Side-chain swaps in a minibinder against tRNA-specific adenosine deaminase

The target is tRNA-specific adenosine deaminase from a Marinimicrobia bacterium.

Target sequence: MDNKEKWMQYALKEAEKALKDDEVPIGAIVVKDDKIIGRGFNKTESLNDCTAHAEVIAITSAANSLEDWRLNDSSMYVTKEPCLMCFGAVINSRISKLYYGLKDPSNGFSAIVNSKKYNCKHLKLVESGILEFDCKYIIQNFFKNKRTKSIK

Starting binder sequence: QSAEEEEAEFDKEFNAMYKQMAKEVLKDILDKGKLTPAQVKARVAAVDKGDNYPELKVLMDEIRAIAKDLMQ

Predicted complex (target, then binder):
């Protein structure tokens, strides 16, 4: 099995935790030396915190595991394209590779940032589309079910 | 709990989640008339019998191909 797909499976399981909490099902992990060192899932509603995105939580989790804010030579896997805030967190954390599933051309960092022109010296690779169907479906199904429950 | 036991537990939990997702996609396929009820039933049965990710991935890839235009 593709190693990238296996890592994204772990991110999808984090997304499922958000789903069980009636949160938008986005999950993220940070991997270093073939080990998950950080995990996070969306908690914006439960924490009343607009910054409580899967990526930020996973970065904090990883930093705690390493006892270092510098996440050099690590990879993030996140089920949906990071927004501008979370992309900035990835940059600041010195993560070297970013993998994501579902592209978000309207609200993802790529709508605003040209990564070839922005100072991303530690970020060596950005790759999308890993388990994209699965990452997309879990989000679409969440919103479909939410609309159904709201319509009596 | 050893690393091997943790990965085995993860695989079991992920496969359960993946089976549920596959069946939800199959329900969407049925609702949109892309397959007959008999075809959907056969695929649900195959999903339920899947024991591991490689088998489930093959089934899910087929289901994804059928569902691709439903997802826009």

Every structure here, and every gain, loss or lack of change in stability, is computed rather than measured.

What does p.Arg64Tyr do in binder helix 3, where arginine rests against target Phe133 and forms a salt bridge with target Asp134? It is predicted to stabilize the complex greatly, and this mutant becomes the working design. The tyrosine lies against both residues and hydrogen-bonds to Asp134, so its ring probably covers the patch better while keeping a polar link. Elsewhere, binder Asp28 gains packing against target Lys144, and binder Met21 loses it against target Tyr137.

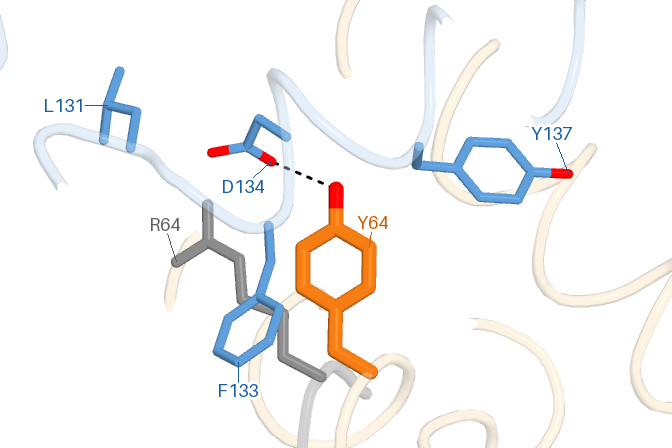
The p.Arg64Tyr swap, with the old side chain gray, the new one orange, and target Phe133, Asp134 and Tyr137 blue. Dashes in these pictures mark polar contacts in a single prediction; only those that persist from model to model count as bonds in the text.

How does p.Phe14Arg fare in binder helix 1, where the ring sits against target Gln9, Leu12 and Lys13? The swap is predicted to destabilize the complex severely. No reliable binding arrangement emerges, plausibly because a charged group suits the leucine and its neighbors' carbon chains poorly.

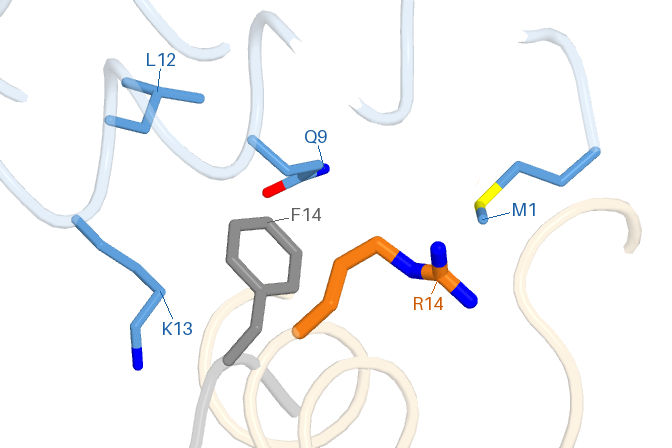
The p.Phe14Arg swap beside target Gln9, Leu12 and Lys13.

What follows from combining p.Phe10Met, p.Met17His and p.Gln72Tyr? Binder Phe10 touches target Lys6, Gln9, Tyr10 and Lys13, binder Met17 touches target Lys13 and Glu16, and the binder's terminal Gln72 grazes target Lys136 and Gln140. Together they are predicted to destabilize the complex strongly. The binder cannot be placed with confidence. Lost nonpolar packing along helix 1 is a possible cause, but no swap is isolated.

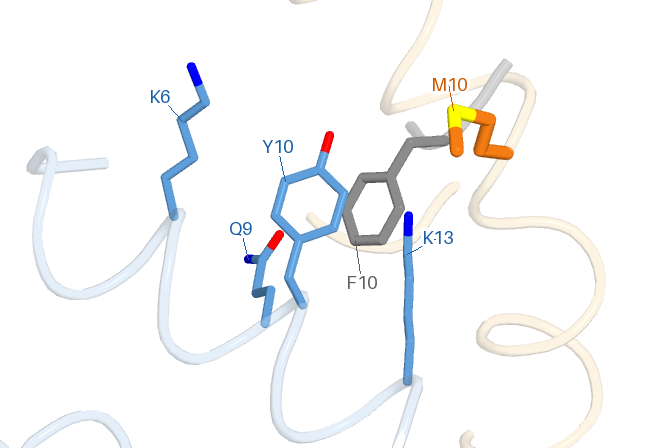
The p.Phe10Met swap beside target Lys6, Gln9, Tyr10 and Lys13.

What happens with p.Asp11Gln, at a helix 1 aspartate that forms a salt bridge with target Lys6? This mutant is predicted to stabilize the complex and becomes the working design. The glutamine hydrogen-bonds to target Gln9, while binder Phe10 loses contact with Lys6. The longer, neutral amide may reach a better-placed partner than the acid did.

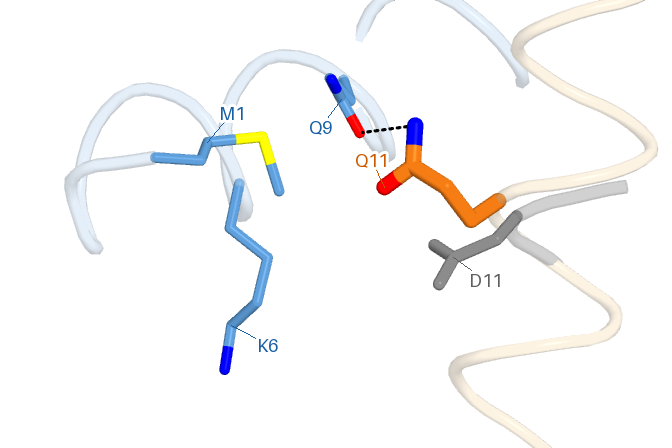
The p.Asp11Gln swap near target Met1, Lys6 and Gln9.

What does p.Phe14Ser do to the binder's contact with target Gln9, Leu12 and Lys13? A large destabilization is predicted. No dependable pose is found, and serine is probably too small and polar to cover the surface beneath the ring.

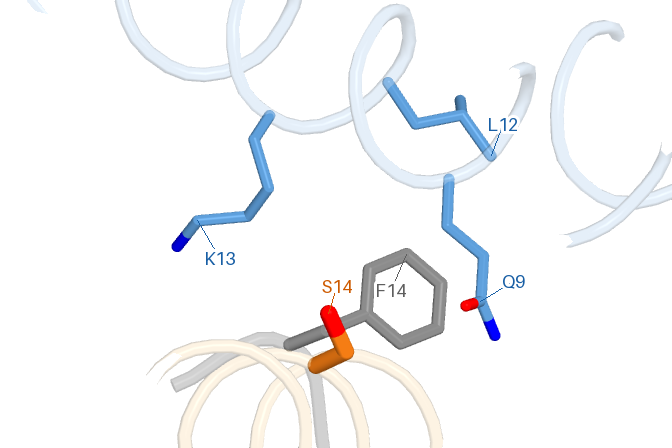
The p.Phe14Ser swap with target Gln9, Leu12 and Lys13.

How does the complex respond to p.Met21Ile, where the helix 1 methionine leans on target Asp134? The swap is predicted to destabilize it. Isoleucine gives up that contact and only brushes target Tyr137, suggesting that a shorter, branched chain lacks methionine's reach.

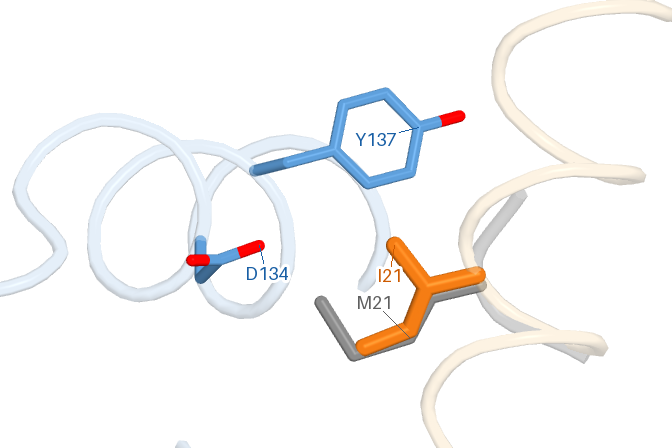
The p.Met21Ile swap near target Asp134 and Tyr137.

What about p.Asp28Ile, further along helix 1, where aspartate hydrogen-bonds to target Tyr137 and pairs with target Lys144? Isoleucine is predicted to destabilize the complex. It touches Lys144 but makes neither polar interaction, which likely explains the cost. Binder Glu24 also loses its backbone hydrogen bond with Tyr137, and binder Met71 its packing against target Lys136.

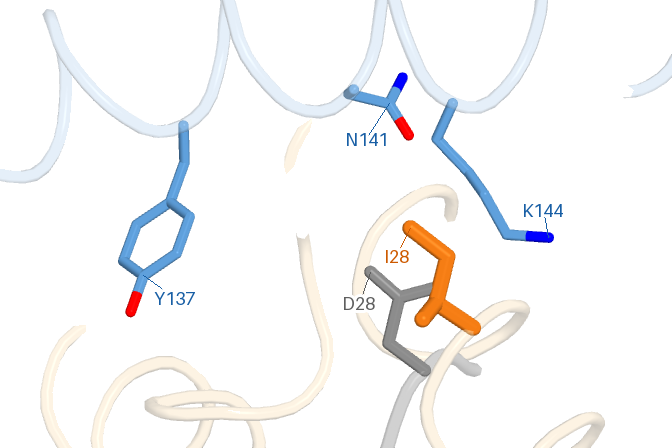
The p.Asp28Ile swap with target Tyr137, Asn141 and Lys144.

What do p.Glu7Lys, p.Gln11Phe and p.Met21Leu do together? In helix 1, Glu7 skims target Lys6 and Tyr10, Gln11 hydrogen-bonds to target Gln9, and Met21 contacts target Asp134. The mutant is predicted to destabilize the complex greatly. Binder Lys7 grazes target Tyr10, Phe11 meets target Met1 and Lys6, and Leu21 meets target Tyr137 and Ile138. Despite added packing elsewhere, binder Glu24 and Asp28 lose their hydrogen bonds with Tyr137. The new nonpolar contacts may not repay the lost polar ones, though no single swap can be blamed.

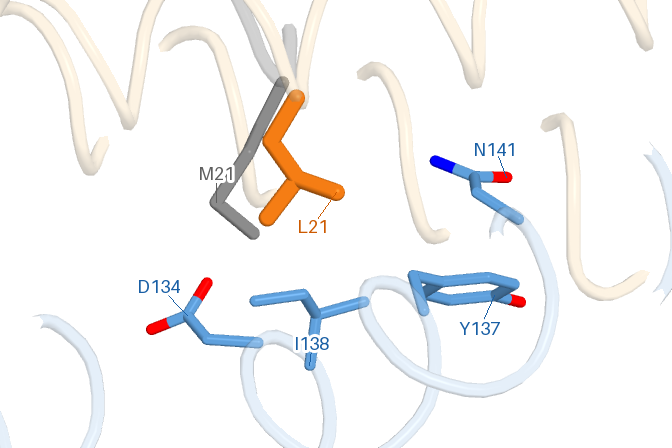
The p.Met21Leu swap among target Asp134, Tyr137 and Ile138.

What is the effect of p.Phe10Arg, p.Met17Val and p.Gln72Leu? Binder Phe10 covers target Gln9, Tyr10 and Lys13, Met17 lies along target Lys13 and Glu16, and Gln72 hardly reaches the target. The trio is predicted to destabilize the complex severely. There is no trustworthy pose to inspect. Both mutants that replace Phe10 and Met17 fare badly, hinting that this packing matters, although both also alter Gln72.

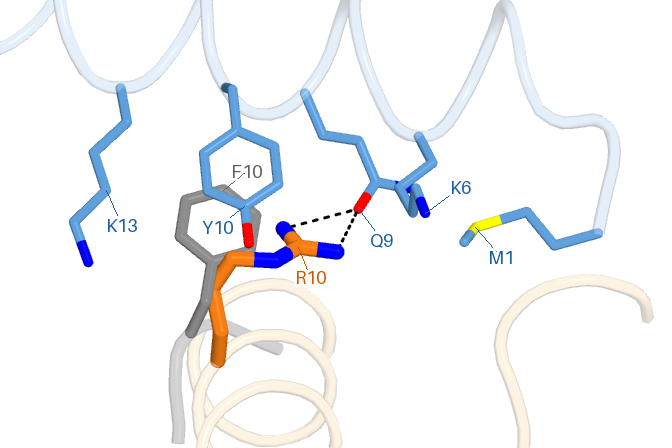
The p.Phe10Arg swap near target Gln9, Tyr10 and Lys13.

How does p.Phe14Arg behave now that the working design carries Gln11, with the ring still against target Gln9, Leu12 and Lys13? Again it is predicted to destabilize the complex greatly. The binder has no convincing placement, so the nearby glutamine apparently cannot make up for the ring.

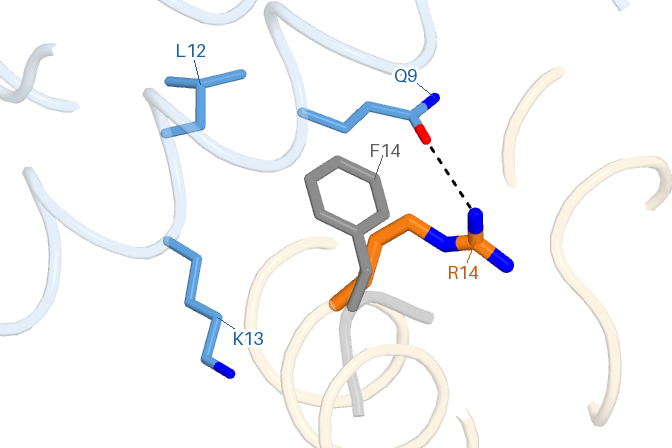
The p.Phe14Arg swap with target Gln9, Leu12 and Lys13.

What if p.Phe14His offers target Gln9, Leu12 and Lys13 a different aromatic ring? The prediction is a strongly destabilized complex. Its geometry is uncertain, but histidine is smaller and more polar than phenylalanine, so aromatic character alone seems insufficient.

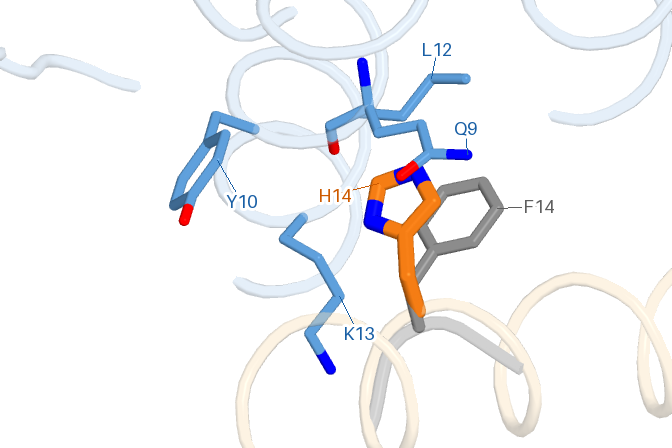
The p.Phe14His swap laid onto the working design's pose, with target Gln9, Tyr10, Leu12 and Lys13.

What does p.Tyr53His do in helix 3, where tyrosine contacts target Met1? It is predicted to destabilize the complex greatly. Histidine leaves Met1 to touch and hydrogen-bond with target Gln9, and binder Glu7 gains a hydrogen bond to target Tyr10. Tyrosine may fit the site better, but these contacts do not explain so large a loss.

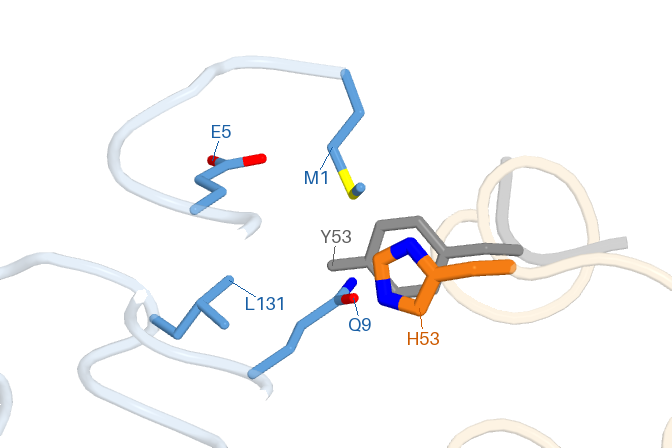
The p.Tyr53His swap among target Met1, Glu5, Gln9 and Leu131.

How does p.Glu24Leu fare, given that this helix 1 glutamate has packing and a backbone hydrogen bond with target Tyr137, plus a hydrogen bond to target Asn141? Predicted stability is about the same, and the working design keeps glutamate. Leucine preserves both Tyr137 contacts, so the lost bond to Asn141 appears dispensable.

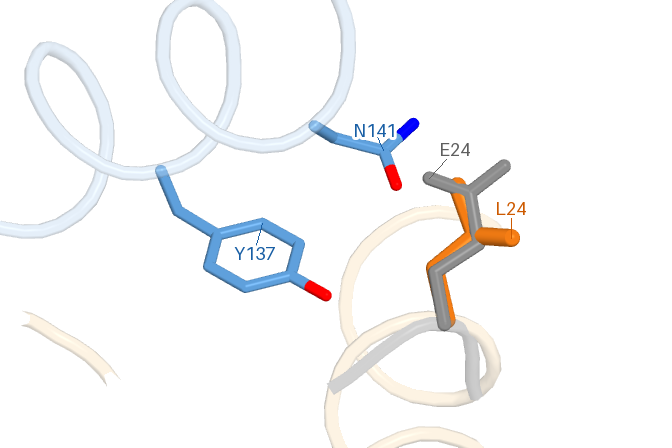
The p.Glu24Leu swap beside target Tyr137 and Asn141.

What comes of p.Met71Leu in the binder's tail, where methionine touches target Phe133, Lys136 and Tyr137 and has a backbone hydrogen bond with Lys136? The swap is predicted to leave stability essentially unchanged and is not carried forward. Leucine retains the backbone bond and the Tyr137 contact, which may be enough here.

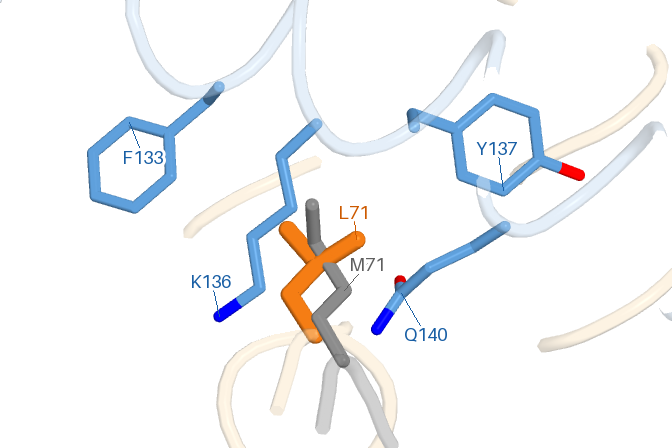
The p.Met71Leu swap with target Phe133, Lys136 and Tyr137.

What happens when p.Glu24Phe and p.Tyr53Phe join p.Met71Leu? Binder Glu24 engages target Tyr137 and Asn141, Tyr53 touches target Met1, and Met71 spans target Phe133, Lys136 and Tyr137. This combination is predicted to destabilize the complex strongly. Binder Phe24 and Leu71 keep their backbone bonds and Tyr137 packing, Phe53 moves from Met1 to target Gln9, and binder Met17 gains target Leu12. Since Leu71 alone is neutral, suspicion falls on the two phenylalanines or on the combination itself.

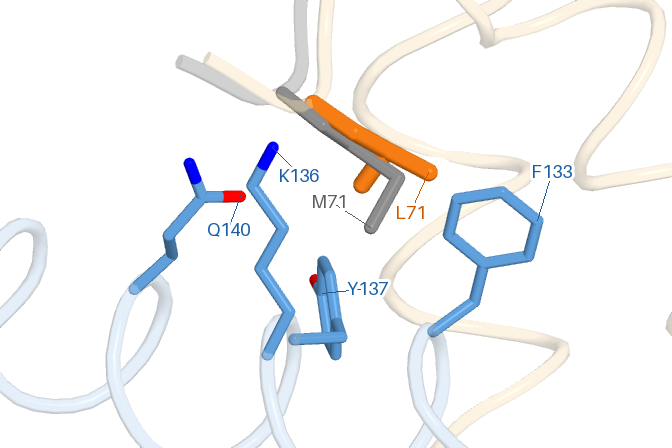
The p.Met71Leu swap near target Phe133, Lys136, Tyr137 and Gln140.

What about p.Glu24Ser, p.Tyr53Phe and p.Lys57Asn, which alter the same Glu24 and Tyr53 contacts along with a helix 3 lysine that just reaches target Leu131? A large destabilization of the complex is predicted. Serine drops the bond to target Asn141 but adds one to target Tyr137, phenylalanine touches target Met1 and Gln9, and asparagine makes no lasting contact. The contacts offer no clear cause, though every mutant lacking binder Tyr53 does much worse.

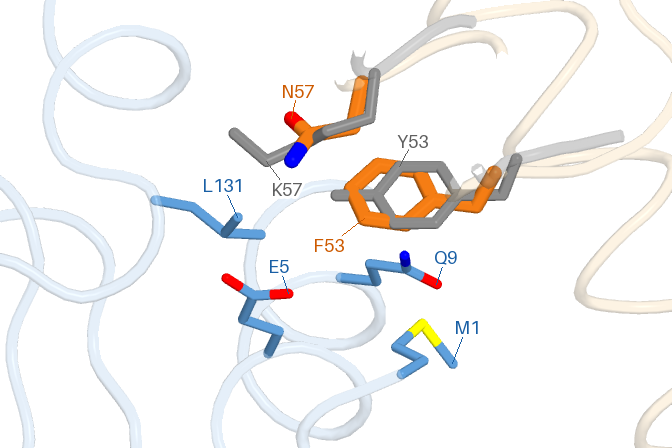
The p.Tyr53Phe and p.Lys57Asn swaps with target Met1, Glu5, Gln9 and Leu131.

What do p.Gln20Arg, p.Glu24Ser and p.Lys27Gln do in helix 1, where Glu24 engages target Tyr137 and Asn141 and the other two have no consistent partner on the target? They are predicted to stabilize the complex, and all three enter the working design. Binder Arg20 forms a salt bridge with target Glu16, despite lying near the like charge of target Lys13. Binder Ser24 keeps the Tyr137 contacts and adds a hydrogen bond there, while Gln27 stays unengaged. The new polar links may account for the gain, but their shares cannot be separated.

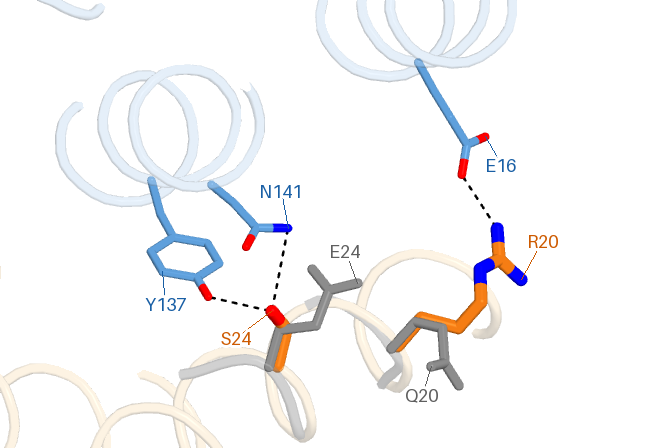
The p.Glu24Ser and p.Gln20Arg swaps with target Glu16, Tyr137 and Asn141.

What results when p.Phe14Ile replaces the ring on target Gln9, Leu12 and Lys13 with another nonpolar side chain? It is predicted to destabilize the complex greatly. Isoleucine keeps Gln9 and Lys13 but misses Leu12, and the binder shifts. Other contacts form, but binder Glu7 loses a salt bridge with target Lys6, Met21 leaves target Asp134, and Ser24 loses its backbone bond with target Tyr137. The site seems to need phenylalanine's size and flat shape as well as its nonpolar character.

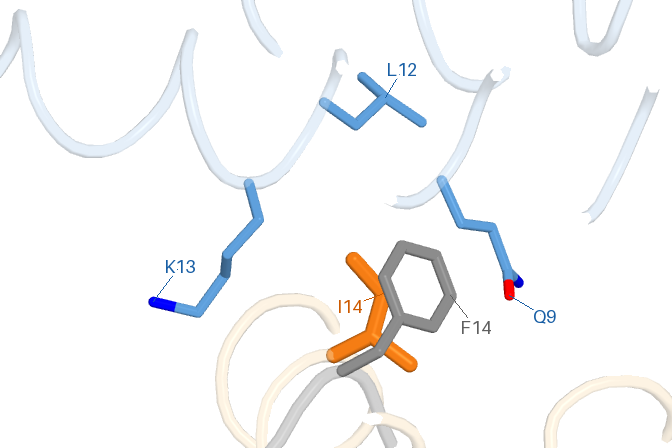
The p.Phe14Ile swap beside target Gln9, Leu12 and Lys13.

The best design overall carries p.Asp11Gln, p.Gln20Arg, p.Glu24Ser, p.Lys27Gln and p.Arg64Tyr. It is predicted to form a far more stable complex than the starting binder, with a confidently modelled interface.

Final binder sequence: QSAEEEEAEFQKEFNAMYKRMAKSVLQDILDKGKLTPAQVKARVAAVDKGDNYPELKVLMDEIYAIAKDLMQ

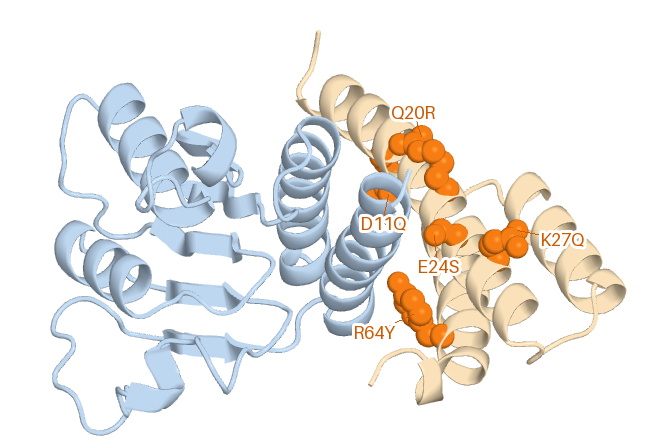
The whole final complex, with the target pale blue, the binder pale orange and side chains that differ from the start as orange spheres.

The predictions favor a binder that covers two helical patches on the target. Around target Gln9, Leu12 and Lys13, they favor phenylalanine at binder position 14 and glutamine over aspartate at 11, with tyrosine at 53 beside target Met1. Keeping binder Phe10 and Met17, and adding Arg20 opposite target Glu16 along with Ser24 and Gln27, is supported only by combined swaps.

On the patch from target Phe133 to Lys144, they favor a hydrogen-bonding tyrosine ring at binder position 64, a long, flexible methionine at 21 and an acidic aspartate at 28. Binder positions 24 and 71 each tolerate leucine. The predictions argue against charged, small, polar or branched replacements for Phe14, against replacing Tyr53, and against isoleucine at 21 or 28.